Recognition of an ArsR family regulator by a minibinder

An alanine, offering only a methyl group from the side of a helix, lies at the middle of this site on an ArsR family transcriptional regulator from Sphingomonadales. A 69-residue minibinder covers it with a beta sheet. All structures and binding outcomes here are computed predictions, not measurements.

Target: MASSAKTIRAKVLAVVASSGEAGVIGDDVANALDLHVTQVRSRLSELVAGKKVADSKKRRKGASGRSGCVWVLPEFAPADNDNDTQDGAA

Starting binder: PSLKVIAADTEKGTLVAIIDGDTYPLILIEDDEIIPELNRPYKSKKEAIEAIKAANLEVPEEFLKELED

Modelled complex:
Amino acid sequence: MASSAKTIRAKVLAVVASSGEAGVIGDDVANALDLHVTQVRSRLSELVAGKKVADSKKRRKGASGRSGCVWVLPEFAPADNDNDTQDGAA
Amino acid sequence: PSLKVIAADTEKGTLVAIIDGDTYPLILIEDDEIIPELNRPYKSKKEAIEAIKAANLEVPEEFLKELED
Repeated sequence: MASSAKTIRAKVLAVVASSGEAGVIGDDVANALDLHVTQVRSRLSELVAGKKVADSKKRRKGASGRSGCVWVLPEFAPADNDNDTQDGAA
Repeated sequence: PSLKVIAADTEKGTLVAIIDGDTYPLILIEDDEIIPELNRPYKSKKEAIEAIKAANLEVPEEFLKELED
């Protein structure tokens, strides 16, 4: 056992955070961590469920030639309601 | 041109360092939450090590050796 899921999630989150608004695809994270992309996708899914990482709705072609989802911190992702500032209803 | 990511478990969470040339971001993560006290890019290995000591984080010797190189 090289790393626990908790440790892998921490590394994945750190890589996404360091990328800023440009974001990273799963292949880039997998390469940086020397992990299989399927492990990275599992950890990303957990972080997305916890609202720690978000889908930027952009795609980028990776080194494998496949398009991948560009992941960002939630502050850089598009809002579901197309509202990024709202005081709420009166 | 190599990006290197190292991590160490501490009593305050998992400390992750990203080593990318001239910057050394330290990111402390507890329960999938970024802890802001150390979350900044340090400009030198020495500065990053000093921040770890100031936070009283017990990290493995191997972690510190990776930062020095």

Replaced residues belong to the binder, and the residues they touch belong to the target. Each trial modifies the reference, the best design so far, and its replacements are kept only if they improve on it.

Trial 1. The replacements are T to M at position 14, I to A at 18 and I to S at 29. These strand residues cover the target helix: T14 touches A10, I18 touches A14 and V15, and I29 touches A10, L13 and A14. Computed binding is far weaker, and no reliable pose emerges. Shortening both isoleucines probably strips away nonpolar cover, though the methionine may contribute.

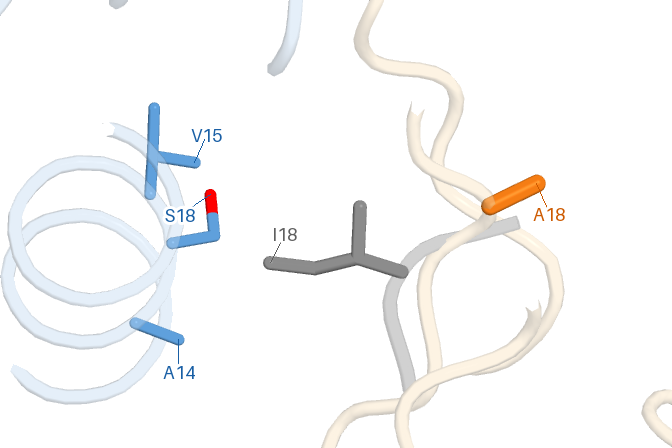
I to A at 18 near target A14, V15 and S18, overlaid on the earlier pose, with the old side chain gray, the new orange and the target blue. Here and below, any dashes link polar atoms that lie close in one sampled model; the text follows the consensus of the predictions, so the two can differ.

Trial 2. D becomes S at position 9, I becomes F at 29, and E becomes S at 33. D9 grazes T7, I29 lies against the helix, and E33 forms a salt bridge with K52. The binder is predicted to bind less avidly. F29 keeps the isoleucine's partners, S9 loses steady contact, and S33 hydrogen-bonds to K52, which binder D32 now also touches. Losing acids beside a basic surface may be the cost.

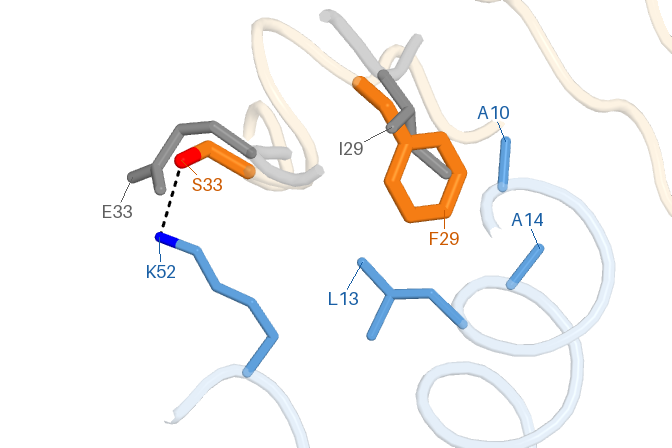
I to F at 29 and E to S at 33, with target A10, L13, A14 and K52.

Trial 3. E becomes L at position 68 and D becomes N at 69, where neither holds a steady contact. The variant is predicted to perform like the reference. The new residues also stay clear of the target, so these terminal charges appear unimportant.

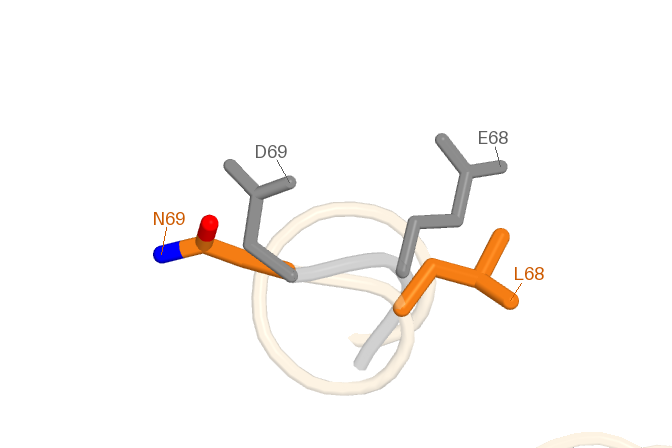
E to L at 68 and D to N at 69, with no target residue nearby.

Trial 4. The replacements are A to L at position 7, T to V at 14 and D to E at 32. A7 touches K11, T14 touches A10, and the loop residue D32 rests on L47 and pairs with R9. Binding is computed to be much weaker, with no dependable pose. Leucine may crowd the interface, or the threonine hydroxyl may matter; the effects cannot be separated.

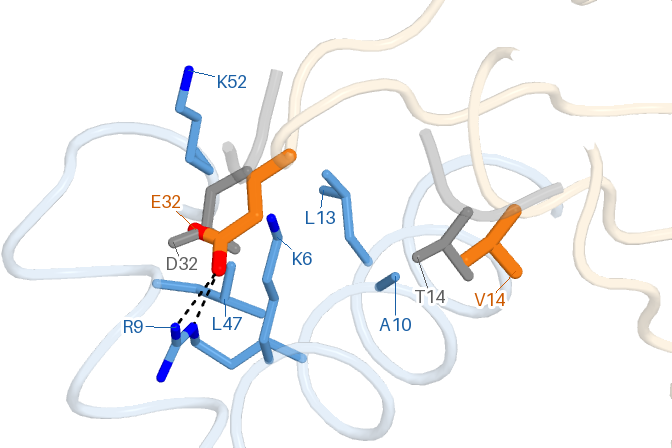
D to E at 32 and T to V at 14, with target R9, A10, L47 and K52.

Trial 5. L becomes Q at position 3, V becomes T at 16, and I becomes T at 34. L3 meets A32, V16 spans A10, K11 and A14, and I34 meets L13. Less avid binding is expected. Q3 only brushes V15 and A32, T16 retains just A14, and T34 loses contact; binder V5 leaves K11, while binder I27 gains A17. Polar groups seem to suit these largely nonpolar patches poorly.

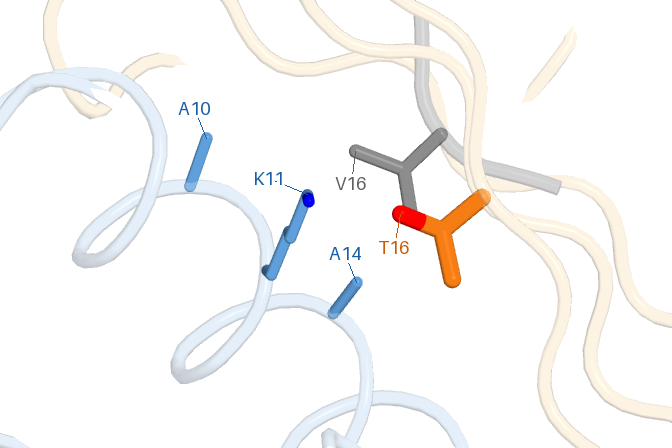
V to T at 16, with target A10, K11 and A14.

Trial 6. D becomes E at position 9, beside T7, and D becomes R at 32, the partner of R9. In prediction, the binder matches the reference. E9 lightly touches K6 and T7. R32 brings like charge near target R9, but lies against R9, L47 and K52 and hydrogen-bonds to the backbone of target E46, which may offset the lost salt bridge.

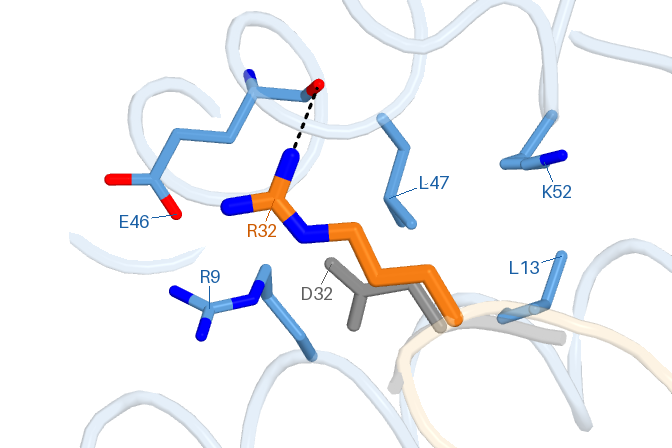
D to R at 32, with target R9, E46, L47 and K52.

Trial 7. The replacements are A to R at position 7, I to A at 29 and I to E at 34. A7 touches K11, and both isoleucines touch L13. Computed binding falls sharply, and the pose becomes uncertain. Arginine may repel K11, while the other replacements would leave L13 with poor nonpolar cover.

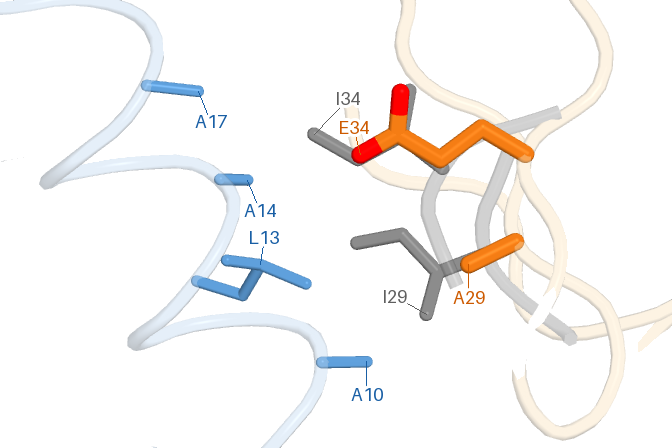
I to A at 29 and I to E at 34, overlaid on the earlier pose, with target A10, L13, A14 and A17.

Trial 8. I becomes L at position 27, on the third strand over A14, and I becomes V at 34, against L13. The binder is expected to bind just as before. Both contacts persist, suggesting that these positions accept modest changes in aliphatic shape.

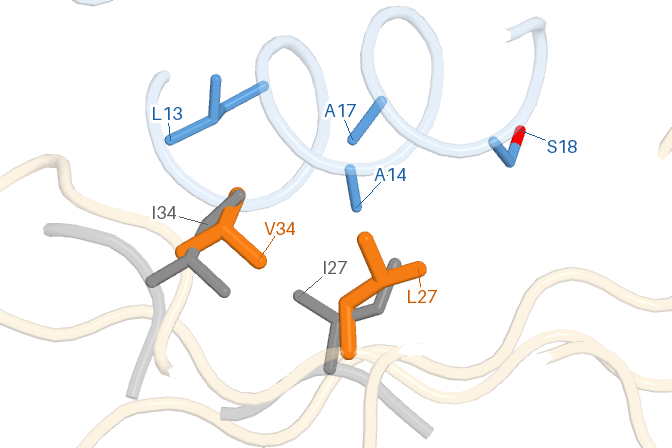
I to V at 34 and I to L at 27, with target L13, A14, A17 and S18.

Trial 9. K becomes E at position 46, in the first helix, and E becomes K at 58, in a loop; neither steadily touches the target. Predicted performance is level with the reference. Both remain out of contact. Binder V5 and V16 slip off K11 at no evident cost.

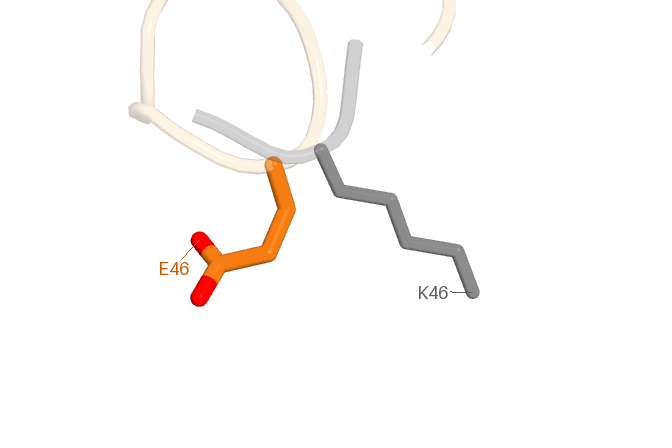
K to E at 46, with no target residue nearby.

Trial 10. L becomes M at position 3, A becomes E at 7, and I becomes L at 29. The old residues touch A32, K11 and the A10–L13–A14 patch, respectively. Computed binding is essentially unaltered. M3 keeps A32, and E7 touches T7 and forms a salt bridge with K11. However, L29 retains only L13 and binder V16 loses A10, so gains and losses may cancel.

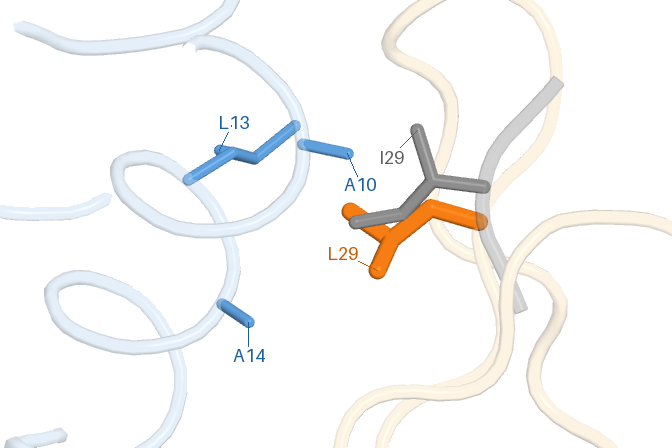
I to L at 29, with target A10, L13 and A14.

Trial 11. A becomes D at position 7, against K11, and I becomes L at 34, against L13. Avidity is expected to stay about the same. D7 pairs with K11, and L34 reaches A17 and L73 as well as L13, but binder V5 loses K11 and V16 loses A10. Again an acid at 7 is accommodated without net benefit.

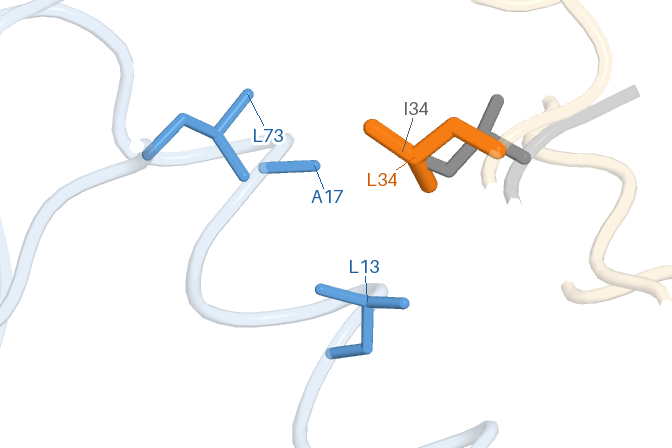
I to L at 34, with target L13, A17 and L73.

Trial 12. The replacements are P to S at position 1, D to E at 9 and I to V at 18. P1 has no steady partner, D9 grazes T7, and I18 covers A14 and V15. The variant is predicted to outperform the reference and takes its place. S1 stays free, E9 hydrogen-bonds to T7, and V18 adds S18 to its partners. Glutamate's reach and valine's compactness may both help, although E9 brought no net gain alongside R32 in trial 6.

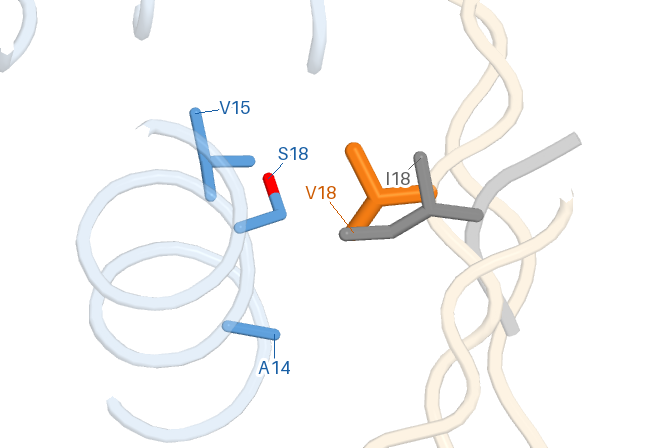
I to V at 18, with target A14, V15 and S18.

Trial 13. E becomes K at position 11, a loop site without steady contact, and P becomes L at 25, on the third strand against S18. Computed binding is far tighter, and this variant becomes the reference. The new lysine has no steady partner, and L25 still touches S18. Binder E9 gains a salt bridge with K6, while V18 loses V15 and I29 loses A14. These contacts hardly explain so large a gain; leucine may regularize the strand by supplying the backbone NH that proline lacks.

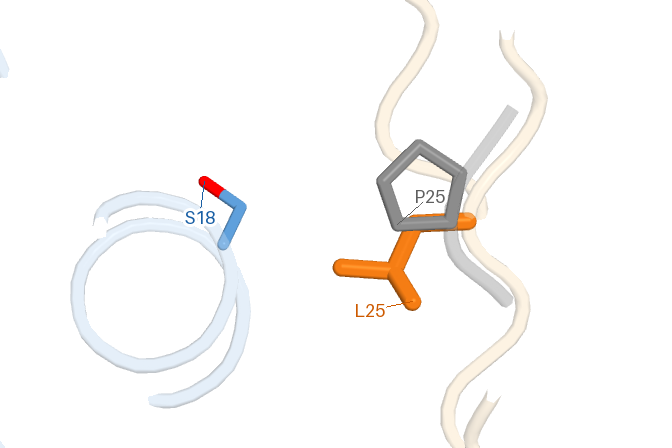
P to L at 25, with target S18.

Trial 14. E becomes Y at position 9, V becomes D at 16, and I becomes F at 34. E9 engages K6 and T7, V16 spans A10, K11 and A14, and I34 meets L13. The binder is predicted to bind far less avidly, and no credible pose is found. Burying aspartate against alanines is a likely penalty, though the lost salt bridge or either aromatic ring could contribute.

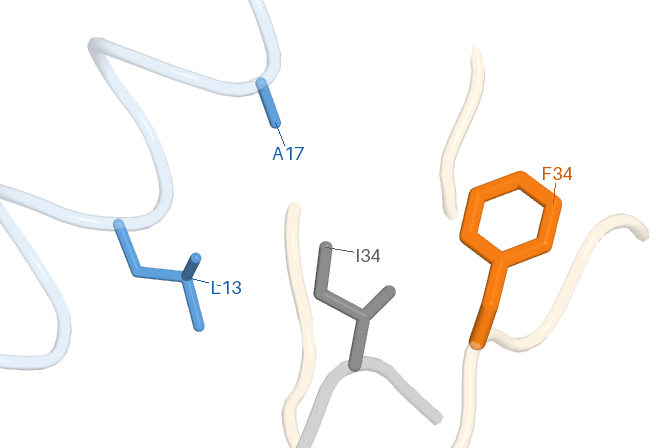
I to F at 34, overlaid on the earlier pose, with target L13 and A17.

Trial 15. S becomes R at position 1, V becomes I at 5, and E becomes R at 9. S1 is free, V5 touches K11 and L33, and E9 engages K6 and T7. In prediction, the binder underperforms the reference. R1 finds no partner and I5 adds V15 and A32, but R9 of the binder places positive charge near K6. Repulsion there plausibly outweighs the extra packing.

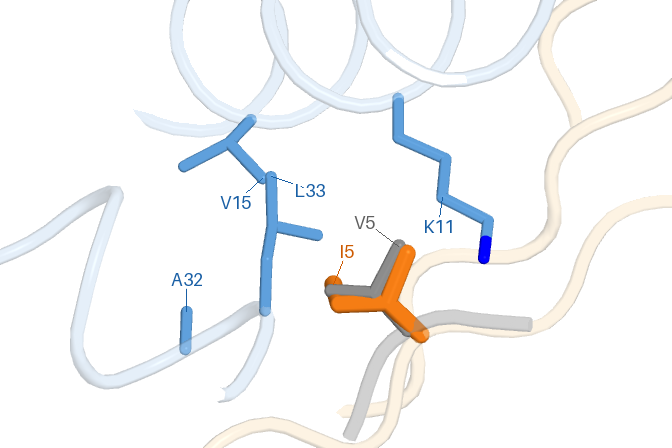
V to I at 5, with target K11, V15, A32 and L33.

Trial 16. L becomes M at position 3, against A32, and D becomes E at 32, against R9 and L47. Computed binding is about unchanged. M3 adds V15, and E32 keeps the R9 salt bridge while trading L47 for K52. Its tolerance here suggests that the loss in trial 4 owes more to position 7 or 14, although the reference differs.

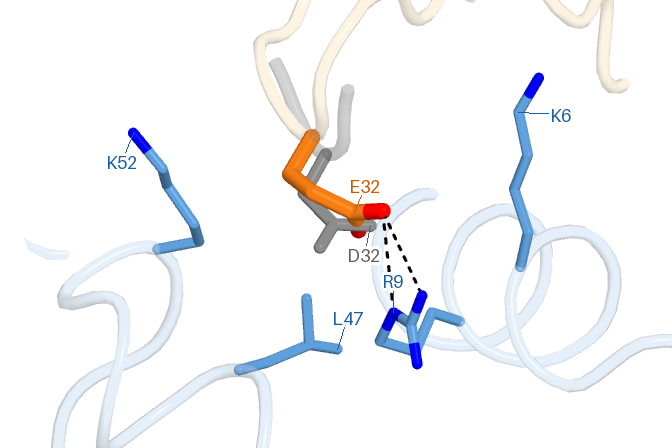
D to E at 32, with target K6, R9, L47 and K52.

The best design comes from trial 13 and is predicted to bind far better than the start, with a confidently modelled interface. It carries P to S at 1, D to E at 9, E to K at 11, I to V at 18 and P to L at 25.

Final binder: SSLKVIAAETKKGTLVAVIDGDTYLLILIEDDEIIPELNRPYKSKKEAIEAIKAANLEVPEEFLKELED

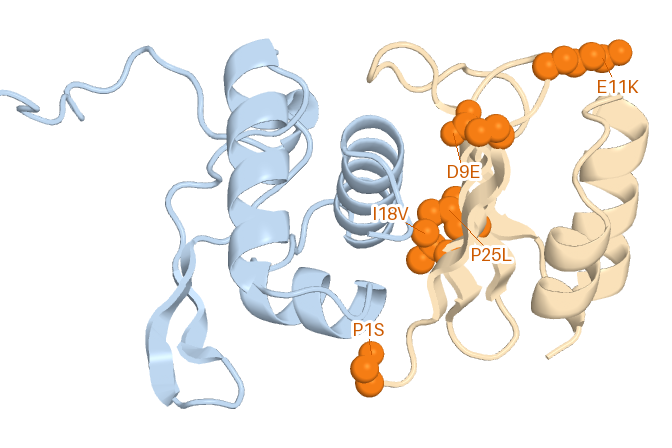
The final complex, with the target pale blue, the binder pale orange and side chains differing from the start as orange spheres.

The predictions favor an aliphatic surface over target A10, L13 and A14, supplied by binder V16, V18, I27, I29 and I34, with T14 alongside. Binder L3 and V5 extend it to target A32 and L33, and L25 meets target S18. Modest aliphatic exchanges are tolerated at 3, 27, 29 and 34, and position 7 accepts alanine or an acid.

At the rim, the predictions favor glutamate at binder position 9, facing target K6 and T7, and at 33, facing K52. Position 32 accepts either acid and even arginine. Leucine at 25 and lysine at 11 are best retained together, since their effects are not separated. The combinations to avoid put polar or very small residues in the aliphatic center, leucine or arginine at 7, or positive charge beside target K6.